The target was an anti-sigma factor antagonist from Spirochaetales: MELKIRKQGEIYIIDVSGDMDLYNTNQLKELFMKMLAKNIERFIINLENVSYIDSSGVGTLINIFSTVKQKNLKFYLANVHGTTKKVLELTKLMGFFPIAPSVEEALGAMQ

The starting binder was a nanobody, numbered sequentially along its chain: DVQLQASGGGSVQAGGSLRLSCVASQNIVSRYIWGWYRQVPGSQRERVALIVADFIEYAGSVEGRFTISRDNAKNSIYLQMNNLKPEDSAVYYCRAFLRRDYWGQGTQVTVSS

Folding the sequences together gives this model.
Amino acid sequence: MELKIRKQGEIYIIDVSGDMDLYNTNQLKELFMKMLAKNIERFIINLENVSYIDSSGVGTLINIFSTVKQKNLKFYLANVHGTTKKVLELTKLMGFFPIAPSVEEALGAMQ
Amino acid sequence: DVQLQASGGGSVQAGGSLRLSCVASQNIVSRYIWGWYRQVPGSQRERVALIVADFIEYAGSVEGRFTISRDNAKNSIYLQMNNLKPEDSAVYYCRAFLRRDYWGQGTQVTVSS
Repeated sequence: MELKIRKQGEIYIIDVSGDMDLYNTNQLKELFMKMLAKNIERFIINLENVSYIDSSGVGTLINIFSTVKQKNLKFYLANVHGTTKKVLELTKLMGFFPIAPSVEEALGAMQ
Repeated sequence: DVQLQASGGGSVQAGGSLRLSCVASQNIVSRYIWGWYRQVPGSQRERVALIVADFIEYAGSVEGRFTISRDNAKNSIYLQMNNLKPEDSAVYYCRAFLRRDYWGQGTQVTVSS
């Protein structure tokens, strides 16, 4: 798993690349917790380059979003596709997350 | 290929309890998304419980009465059903899903008033 942070105004974008699974998903959670400690309040998780996700990966996304909701912060998933999309559709979790088709659209929705 | 074996169904009086079990033939419990579903004849399958890692969700009609759990060491998922009602009567199916979609064969639950 590779993680890259971008900033647009006060909105922070986490670009996730590779696999999201039980071996690596803690890296994303740890980065998110560090960003919270720096008082970051607006997050986009960009899944464009995610090739595989397991239940631990989905569980991490759920945990992050639940934390954001509890703290009344702003959050979007962007570029949900492939296996990730199939998993969220079959579990009926597509409606659980705020989802945008692109990072640009997520940025627009958070203005 | 993965086989799911569901068991623990039966007949009980209203207010009773049952515990359903689902055993996987391979060690997939920690990676797959799991659910319990039920179906009465003539209706679509209804999801009653979902477990994704540590995240658990219940249908509103069973929340507070049903508990989903897992035991990774035993390759097993459970559904504890308390305070059963006649409207809970159905065939109950376990499901494991990730890249593949596996269903157990079902186990009948019958609750008499």

None of these binders was made or assayed, and every structure and binding effect described is a prediction.

The first variant changed the binder's valine 52 to proline and phenylalanine 55 to isoleucine, and it ranked far lower than the starting design. In CDR2, Val52 had rested against the target's Ser55, Val58 and Ile62, and Phe55 against its Ile62 and Phe96. No reliable pose emerged. Proline may have distorted the loop, or isoleucine may have covered this hydrophobic patch less well than a ring.

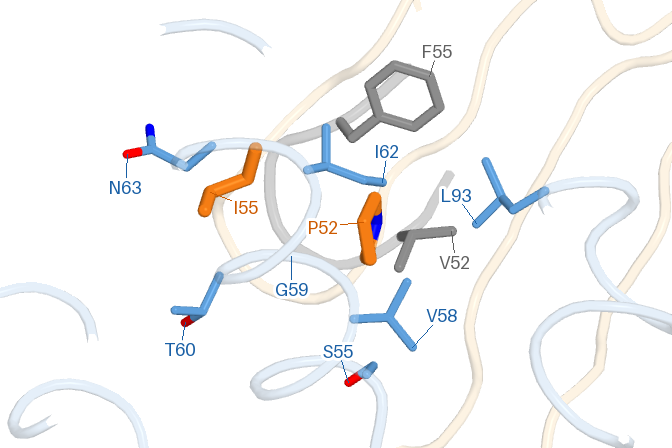
Valine 52 to proline and phenylalanine 55 to isoleucine near the target's Val58 and Ile62, with old side chains gray, new ones orange and target residues blue. These views use one predicted model apiece and draw its polar contacts as dashes; the text counts only contacts that most of the models share.

With tyrosine 32 to threonine and phenylalanine 97 to aspartate, the modelled interaction got weaker. Tyr32 in CDR1 had only grazed the target's Ser55, whereas Phe97 in CDR3 had lain against its Leu90 and Thr91. The variant's placement was uncertain. A carboxylate facing leucine seemed the likelier liability, although the mutations were not separated.

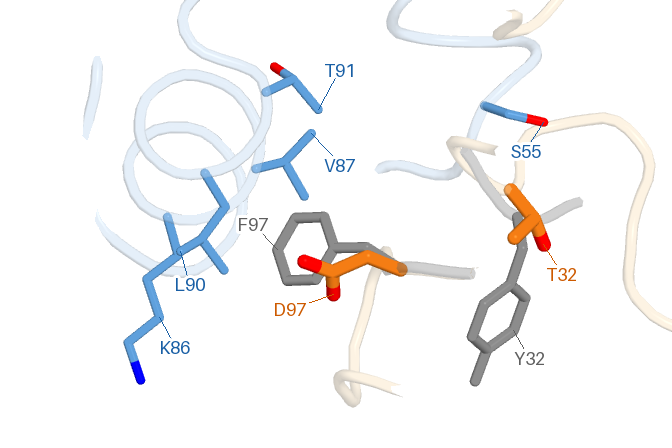
Phenylalanine 97 to aspartate and tyrosine 32 to threonine, overlaid on the earlier pose beside the target's Ser55, Leu90 and Thr91.

Leucine 98 to glycine and arginine 99 to serine together ranked far lower. These CDR3 side chains had leaned on the target's Asp54 and Tyr52, respectively. Trimming both removed packing surface and may have loosened the loop, and the complex could no longer be modelled with confidence.

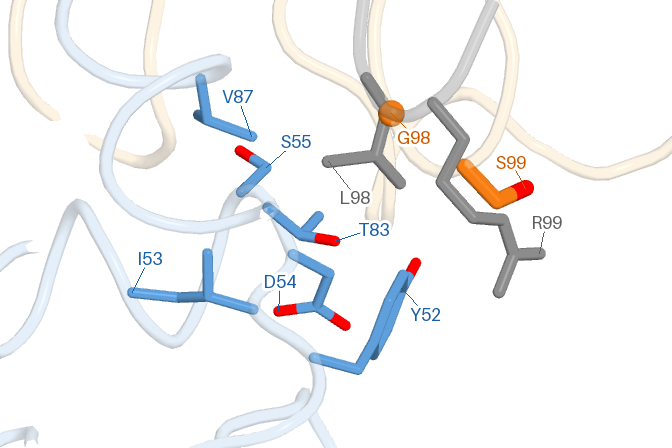
Leucine 98 to glycine and arginine 99 to serine, near the target's Tyr52 and Asp54.

Changing isoleucine 33 to aspartate made the modelled interaction much weaker. This CDR1 residue had nestled against the target's Ser55 and Thr91, and its replacement left no dependable pose. Aspartate gives up nonpolar surface and is costly to strip of water, which probably made it a poor fit.

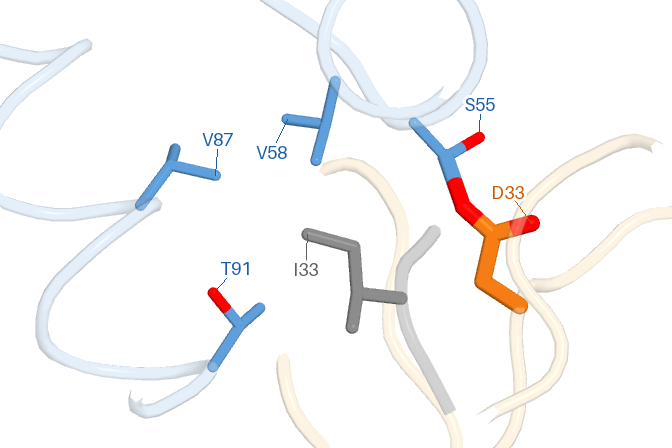
Isoleucine 33 to aspartate among the target's Ser55, Val58, Val87 and Thr91.

A variant pairing serine 30 to leucine with arginine 99 to glutamate ranked far higher. Leu30 in CDR1 kept the backbone hydrogen bond to the target's Ser55 and added packing against its Leu22, a contact that the binder's Arg31 gave up. Glu99 only brushed the target's Tyr52, where arginine had packed. The meeting of two leucines was a plausible source of the gain, but neither mutation was tested alone. Both were carried into the new incumbent.

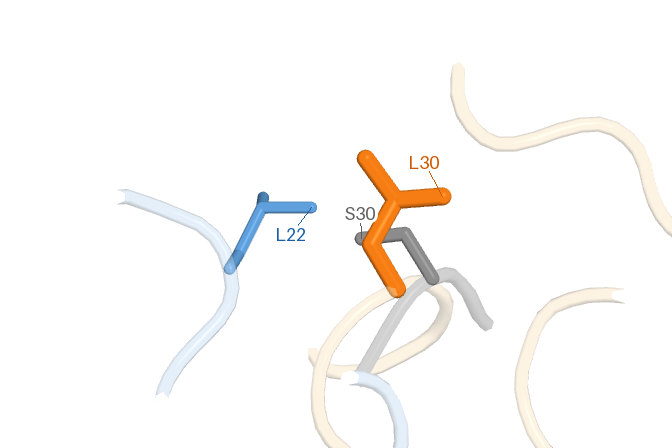
Serine 30 to leucine beside the target's Leu22.

Leucine 30 to isoleucine, combined with phenylalanine 55 to valine, left the modelled interaction far weaker than the incumbent's. The original side chains had met the target's Leu22 and Ile62, respectively, and the variant found no convincing position. Both replacements were hydrophobic but branched next to the backbone, suggesting that shape and reach mattered too.

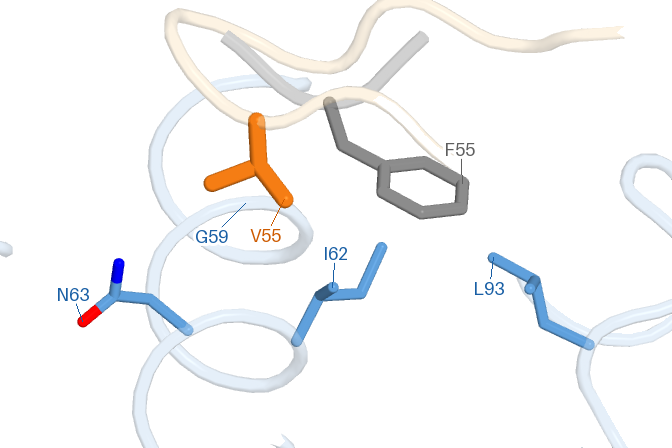
Phenylalanine 55 to valine near the target's Gly59, Ile62 and Leu93.

Arginine 31 to histidine with leucine 50 to tyrosine also ranked far lower. In the incumbent, Arg31 hydrogen-bonded to the target's Tyr52 and, through its backbone, to Ser55, while Leu50 in CDR2 sat against the target's Thr91. With no trustworthy pose, the loss could not be assigned to either ring.

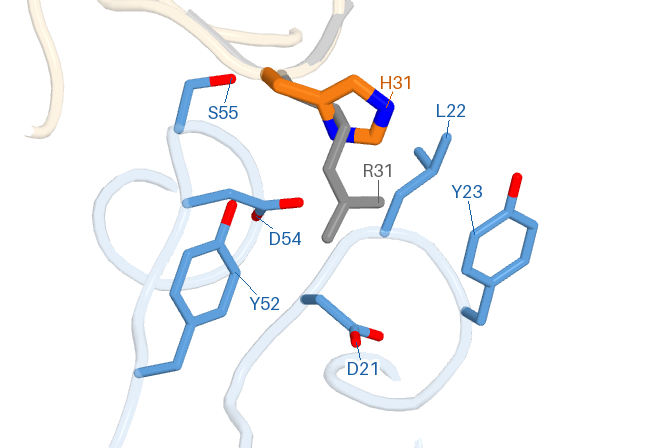
Arginine 31 to histidine, overlaid on the earlier pose near the target's Tyr52, Asp54 and Ser55.

On its own, leucine 50 to tyrosine greatly weakened the modelled interaction and again left the pose unresolved. It was thus sufficient to cause a large loss. The space beside the target's Thr91 probably suited a compact aliphatic group better than a long, rigid phenol.

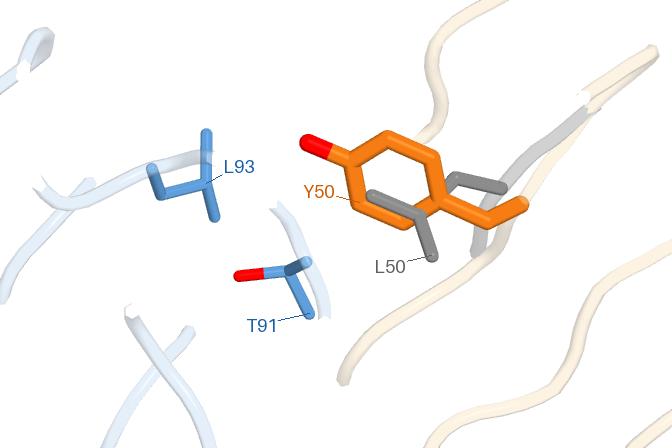
Leucine 50 to tyrosine, overlaid on the earlier pose beside the target's Thr91 and Leu93.

When alanine 53 was changed to glycine, the modelled interaction got stronger. This CDR2 alanine had made only glancing contact with the target's Ser55, Ser56 and Gly59. Glycine formed backbone hydrogen bonds with Ser55, including one to its main chain. Meanwhile the binder's Leu30 and Arg31 each lost a hydrogen bond to that serine, and its Val52 stopped packing there. Removing the methyl group apparently let the loop approach the target helix more favorably. This variant became the incumbent.

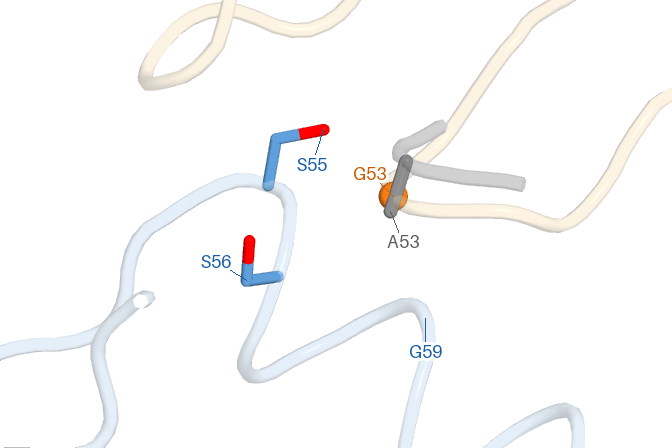
Alanine 53 to glycine next to the target's Ser55, Ser56 and Gly59.

The pairing of arginine 31 to valine and isoleucine 51 to leucine ranked far below it. Ile51 in CDR2 had scarcely reached the target's Ser55, but Arg31 had bonded to that residue's backbone and to the target's Tyr52. No pose was well supported. Valine's lack of a polar side chain was a likely cause, though an effect of Leu51 on the loop remained possible.

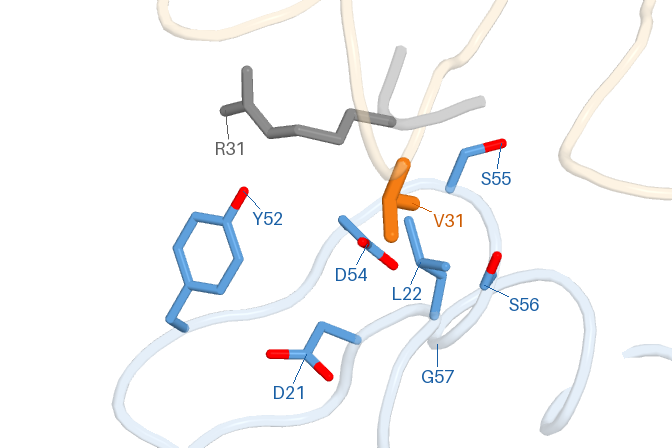
Arginine 31 to valine, overlaid on the earlier pose near the target's Tyr52, Asp54 and Ser55.

Leucine 30 to isoleucine, this time alone, ranked lower. The incumbent's Leu30 now only skimmed the target's Leu22, Ser55 and Ser56. Isoleucine packed against Leu22, and the binder's Glu99 gained a backbone hydrogen bond to the target's Lys86. These added contacts did not explain the decline.

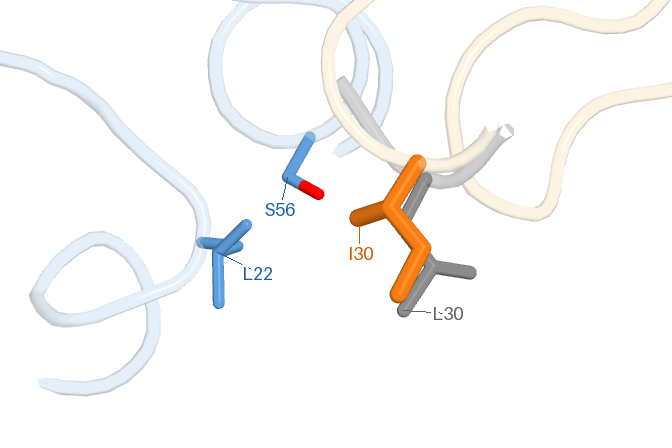
Leucine 30 to isoleucine beside the target's Leu22 and Ser56.

Phenylalanine 55 to tyrosine and glutamate 99 to arginine left the modelled interaction essentially unchanged. The binder's Tyr55 covered the target's Ile62 as phenylalanine had. Arg99 packed against the target's Tyr52 and made a backbone hydrogen bond to its Lys86, while Arg31 regained packing with the target's Leu22 and a salt bridge to its Asp54. Unless the mutations offset each other, binder position 55 tolerated either ring and position 99 either charge. The incumbent was kept.

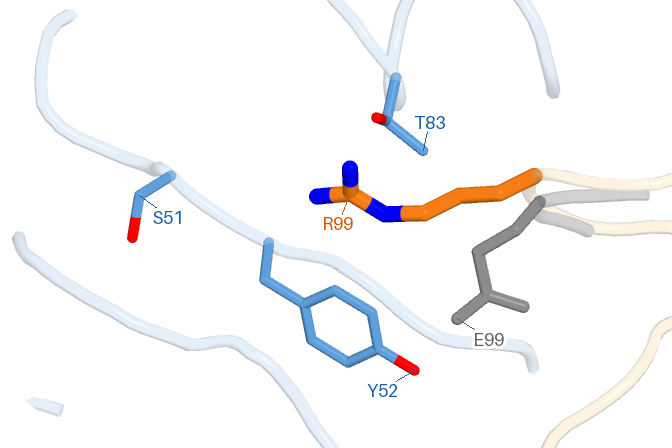
Glutamate 99 to arginine near the target's Ser51, Tyr52 and Thr83.

A variant with valine 52 to leucine and glycine 53 to isoleucine ranked far lower. Val52 had fitted against the target's Val58 and Ile62, and Gly53 had bonded to its Ser55. The pose became indeterminate. Since even alanine had ranked below glycine, isoleucine probably crowded the helix, and the larger Leu52 may have added to the strain.

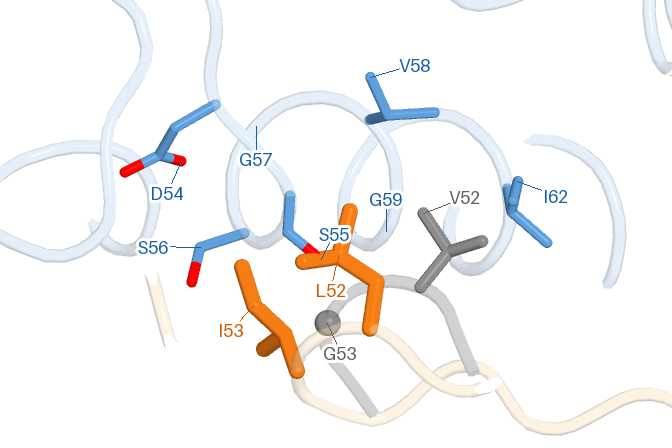
Valine 52 to leucine and glycine 53 to isoleucine, overlaid on the earlier pose near the target's Ser55, Val58 and Ile62.

After isoleucine 33 to serine, the modelled interaction was much weaker. Ile33 had been lodged among the target's Ser55, Val87 and Thr91. The variant adopted a different pose, with Ser33 hydrogen-bonded to the backbone of the target's Ile5. Since neutral serine and charged aspartate both fared badly, the original site appeared to need hydrophobic bulk here.

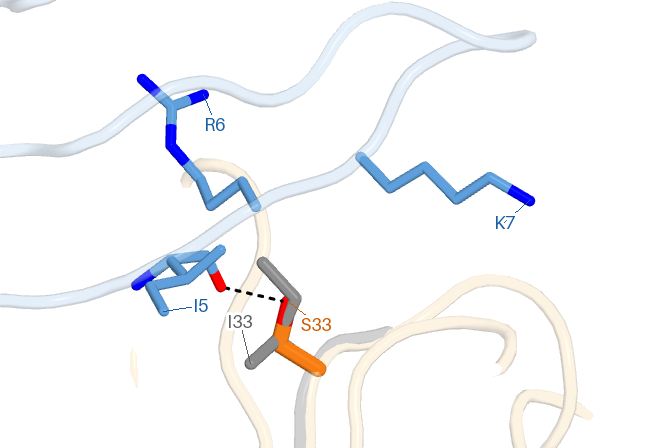
Isoleucine 33 to serine, with the old binder overlaid on the new pose near the target's Ile5, Arg6 and Lys7.

Phenylalanine 97 to methionine made the modelled interaction far stronger. Methionine kept the ring's contacts with the target's Leu90 and Thr91, and the packing around it changed. The binder's Ile33 reached the target's Val58, its Leu50 moved from the target's Thr91 to Leu93, and its Arg95 settled against the target's Leu90. A slimmer, flexible hydrophobic chain presumably allowed these neighbors to seat better. The variant became the incumbent.

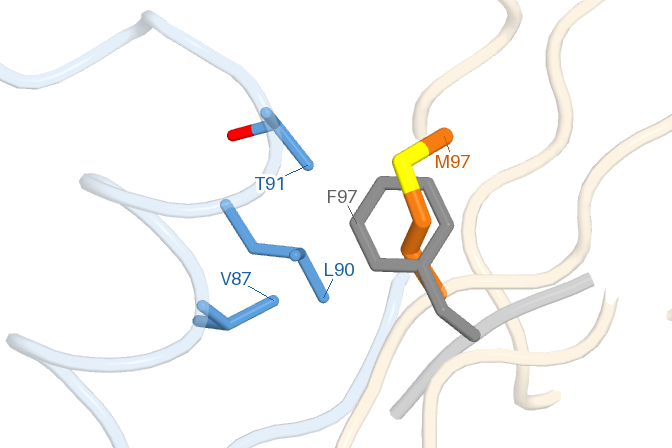
Phenylalanine 97 to methionine beside the target's Val87, Leu90 and Thr91.

Arginine 95 to histidine ranked far lower. This CDR3 arginine had lain against the target's Leu90, whereas histidine made no lasting contact. The binder's Ile33, Leu50 and Asp101 also lost their packing with the target's Val58, Leu93 and Leu90, respectively. Gains by its Arg31 at the target's Leu22 and Asp54, and by its Leu98 at the target's Tyr52, did not compensate. Arginine's long chain seemed to support the surrounding packing.

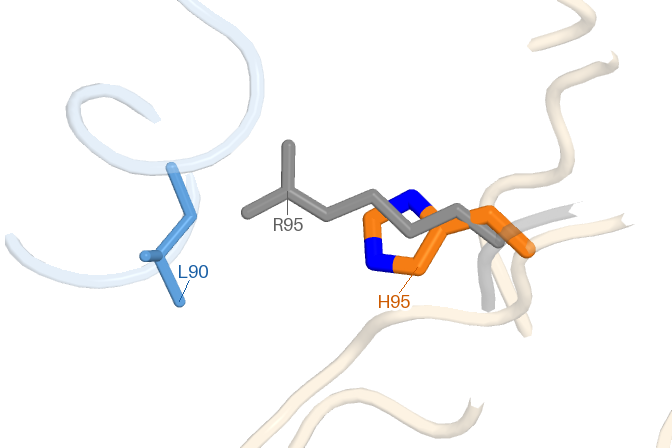
Arginine 95 to histidine beside the target's Leu90.

Arginine 31 to histidine, as a single mutation, made the modelled interaction much weaker. Histidine kept the main-chain bond to the target's Ser55, packed against its Leu22 and hydrogen-bonded to its Asp54, but lost the bond to its Tyr52. The binder's Leu50 and Arg95 also parted from the target's Leu93 and Leu90. The shorter side chain may have shifted the binder at the expense of those contacts.

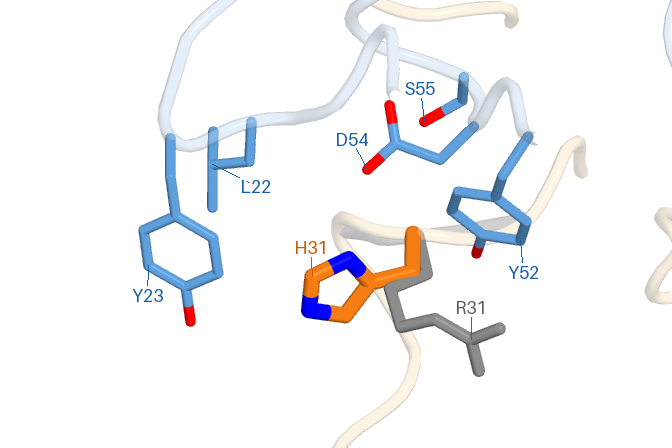
Arginine 31 to histidine among the target's Leu22, Tyr52, Asp54 and Ser55.

The best design overall carried serine 30 to leucine, alanine 53 to glycine, phenylalanine 97 to methionine and arginine 99 to glutamate. It ranked far higher than the start, with a confidently predicted interface.

Its sequence was: DVQLQASGGGSVQAGGSLRLSCVASQNIVLRYIWGWYRQVPGSQRERVALIVGDFIEYAGSVEGRFTISRDNAKNSIYLQMNNLKPEDSAVYYCRAMLERDYWGQGTQVTVSS

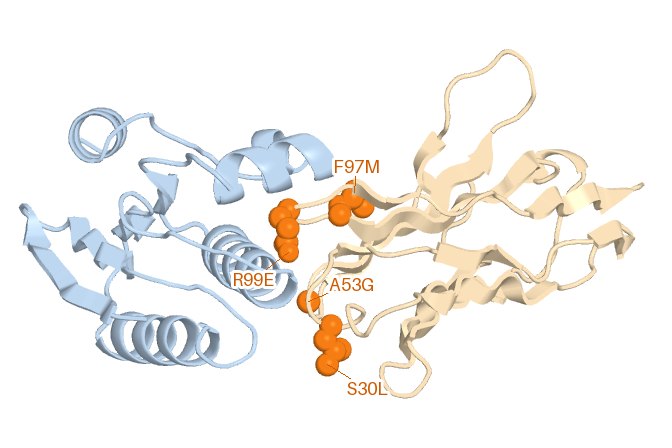
The final complex, with the target pale blue, the binder pale orange and side chains that differ from the start as orange spheres.

The predictions favored a binder that offered backbone hydrogen bonds to the target's Ser55 and closely fitted packing to its Val58, Ile62, Leu90, Thr91 and Leu93. On the binder, Arg31, Tyr32 and Gly53 supplied those bonds, with glycine preferred at 53 and arginine's reach favored at 31. The packing called for aliphatic Ile33 and Leu50, flexible Met97 and long Arg95. Val52 and an aromatic ring at 55 covered the target's Ile62, although their mutations were tested only in pairs. Leucine was preferred to isoleucine at binder position 30, while the charge at 99 seemed to matter little. The predictions disfavored polar residues at 33, tyrosine at 50 and histidine at 31 or 95, and, less certainly, bulk at 53, aspartate at 97 and shortening 98 and 99 together.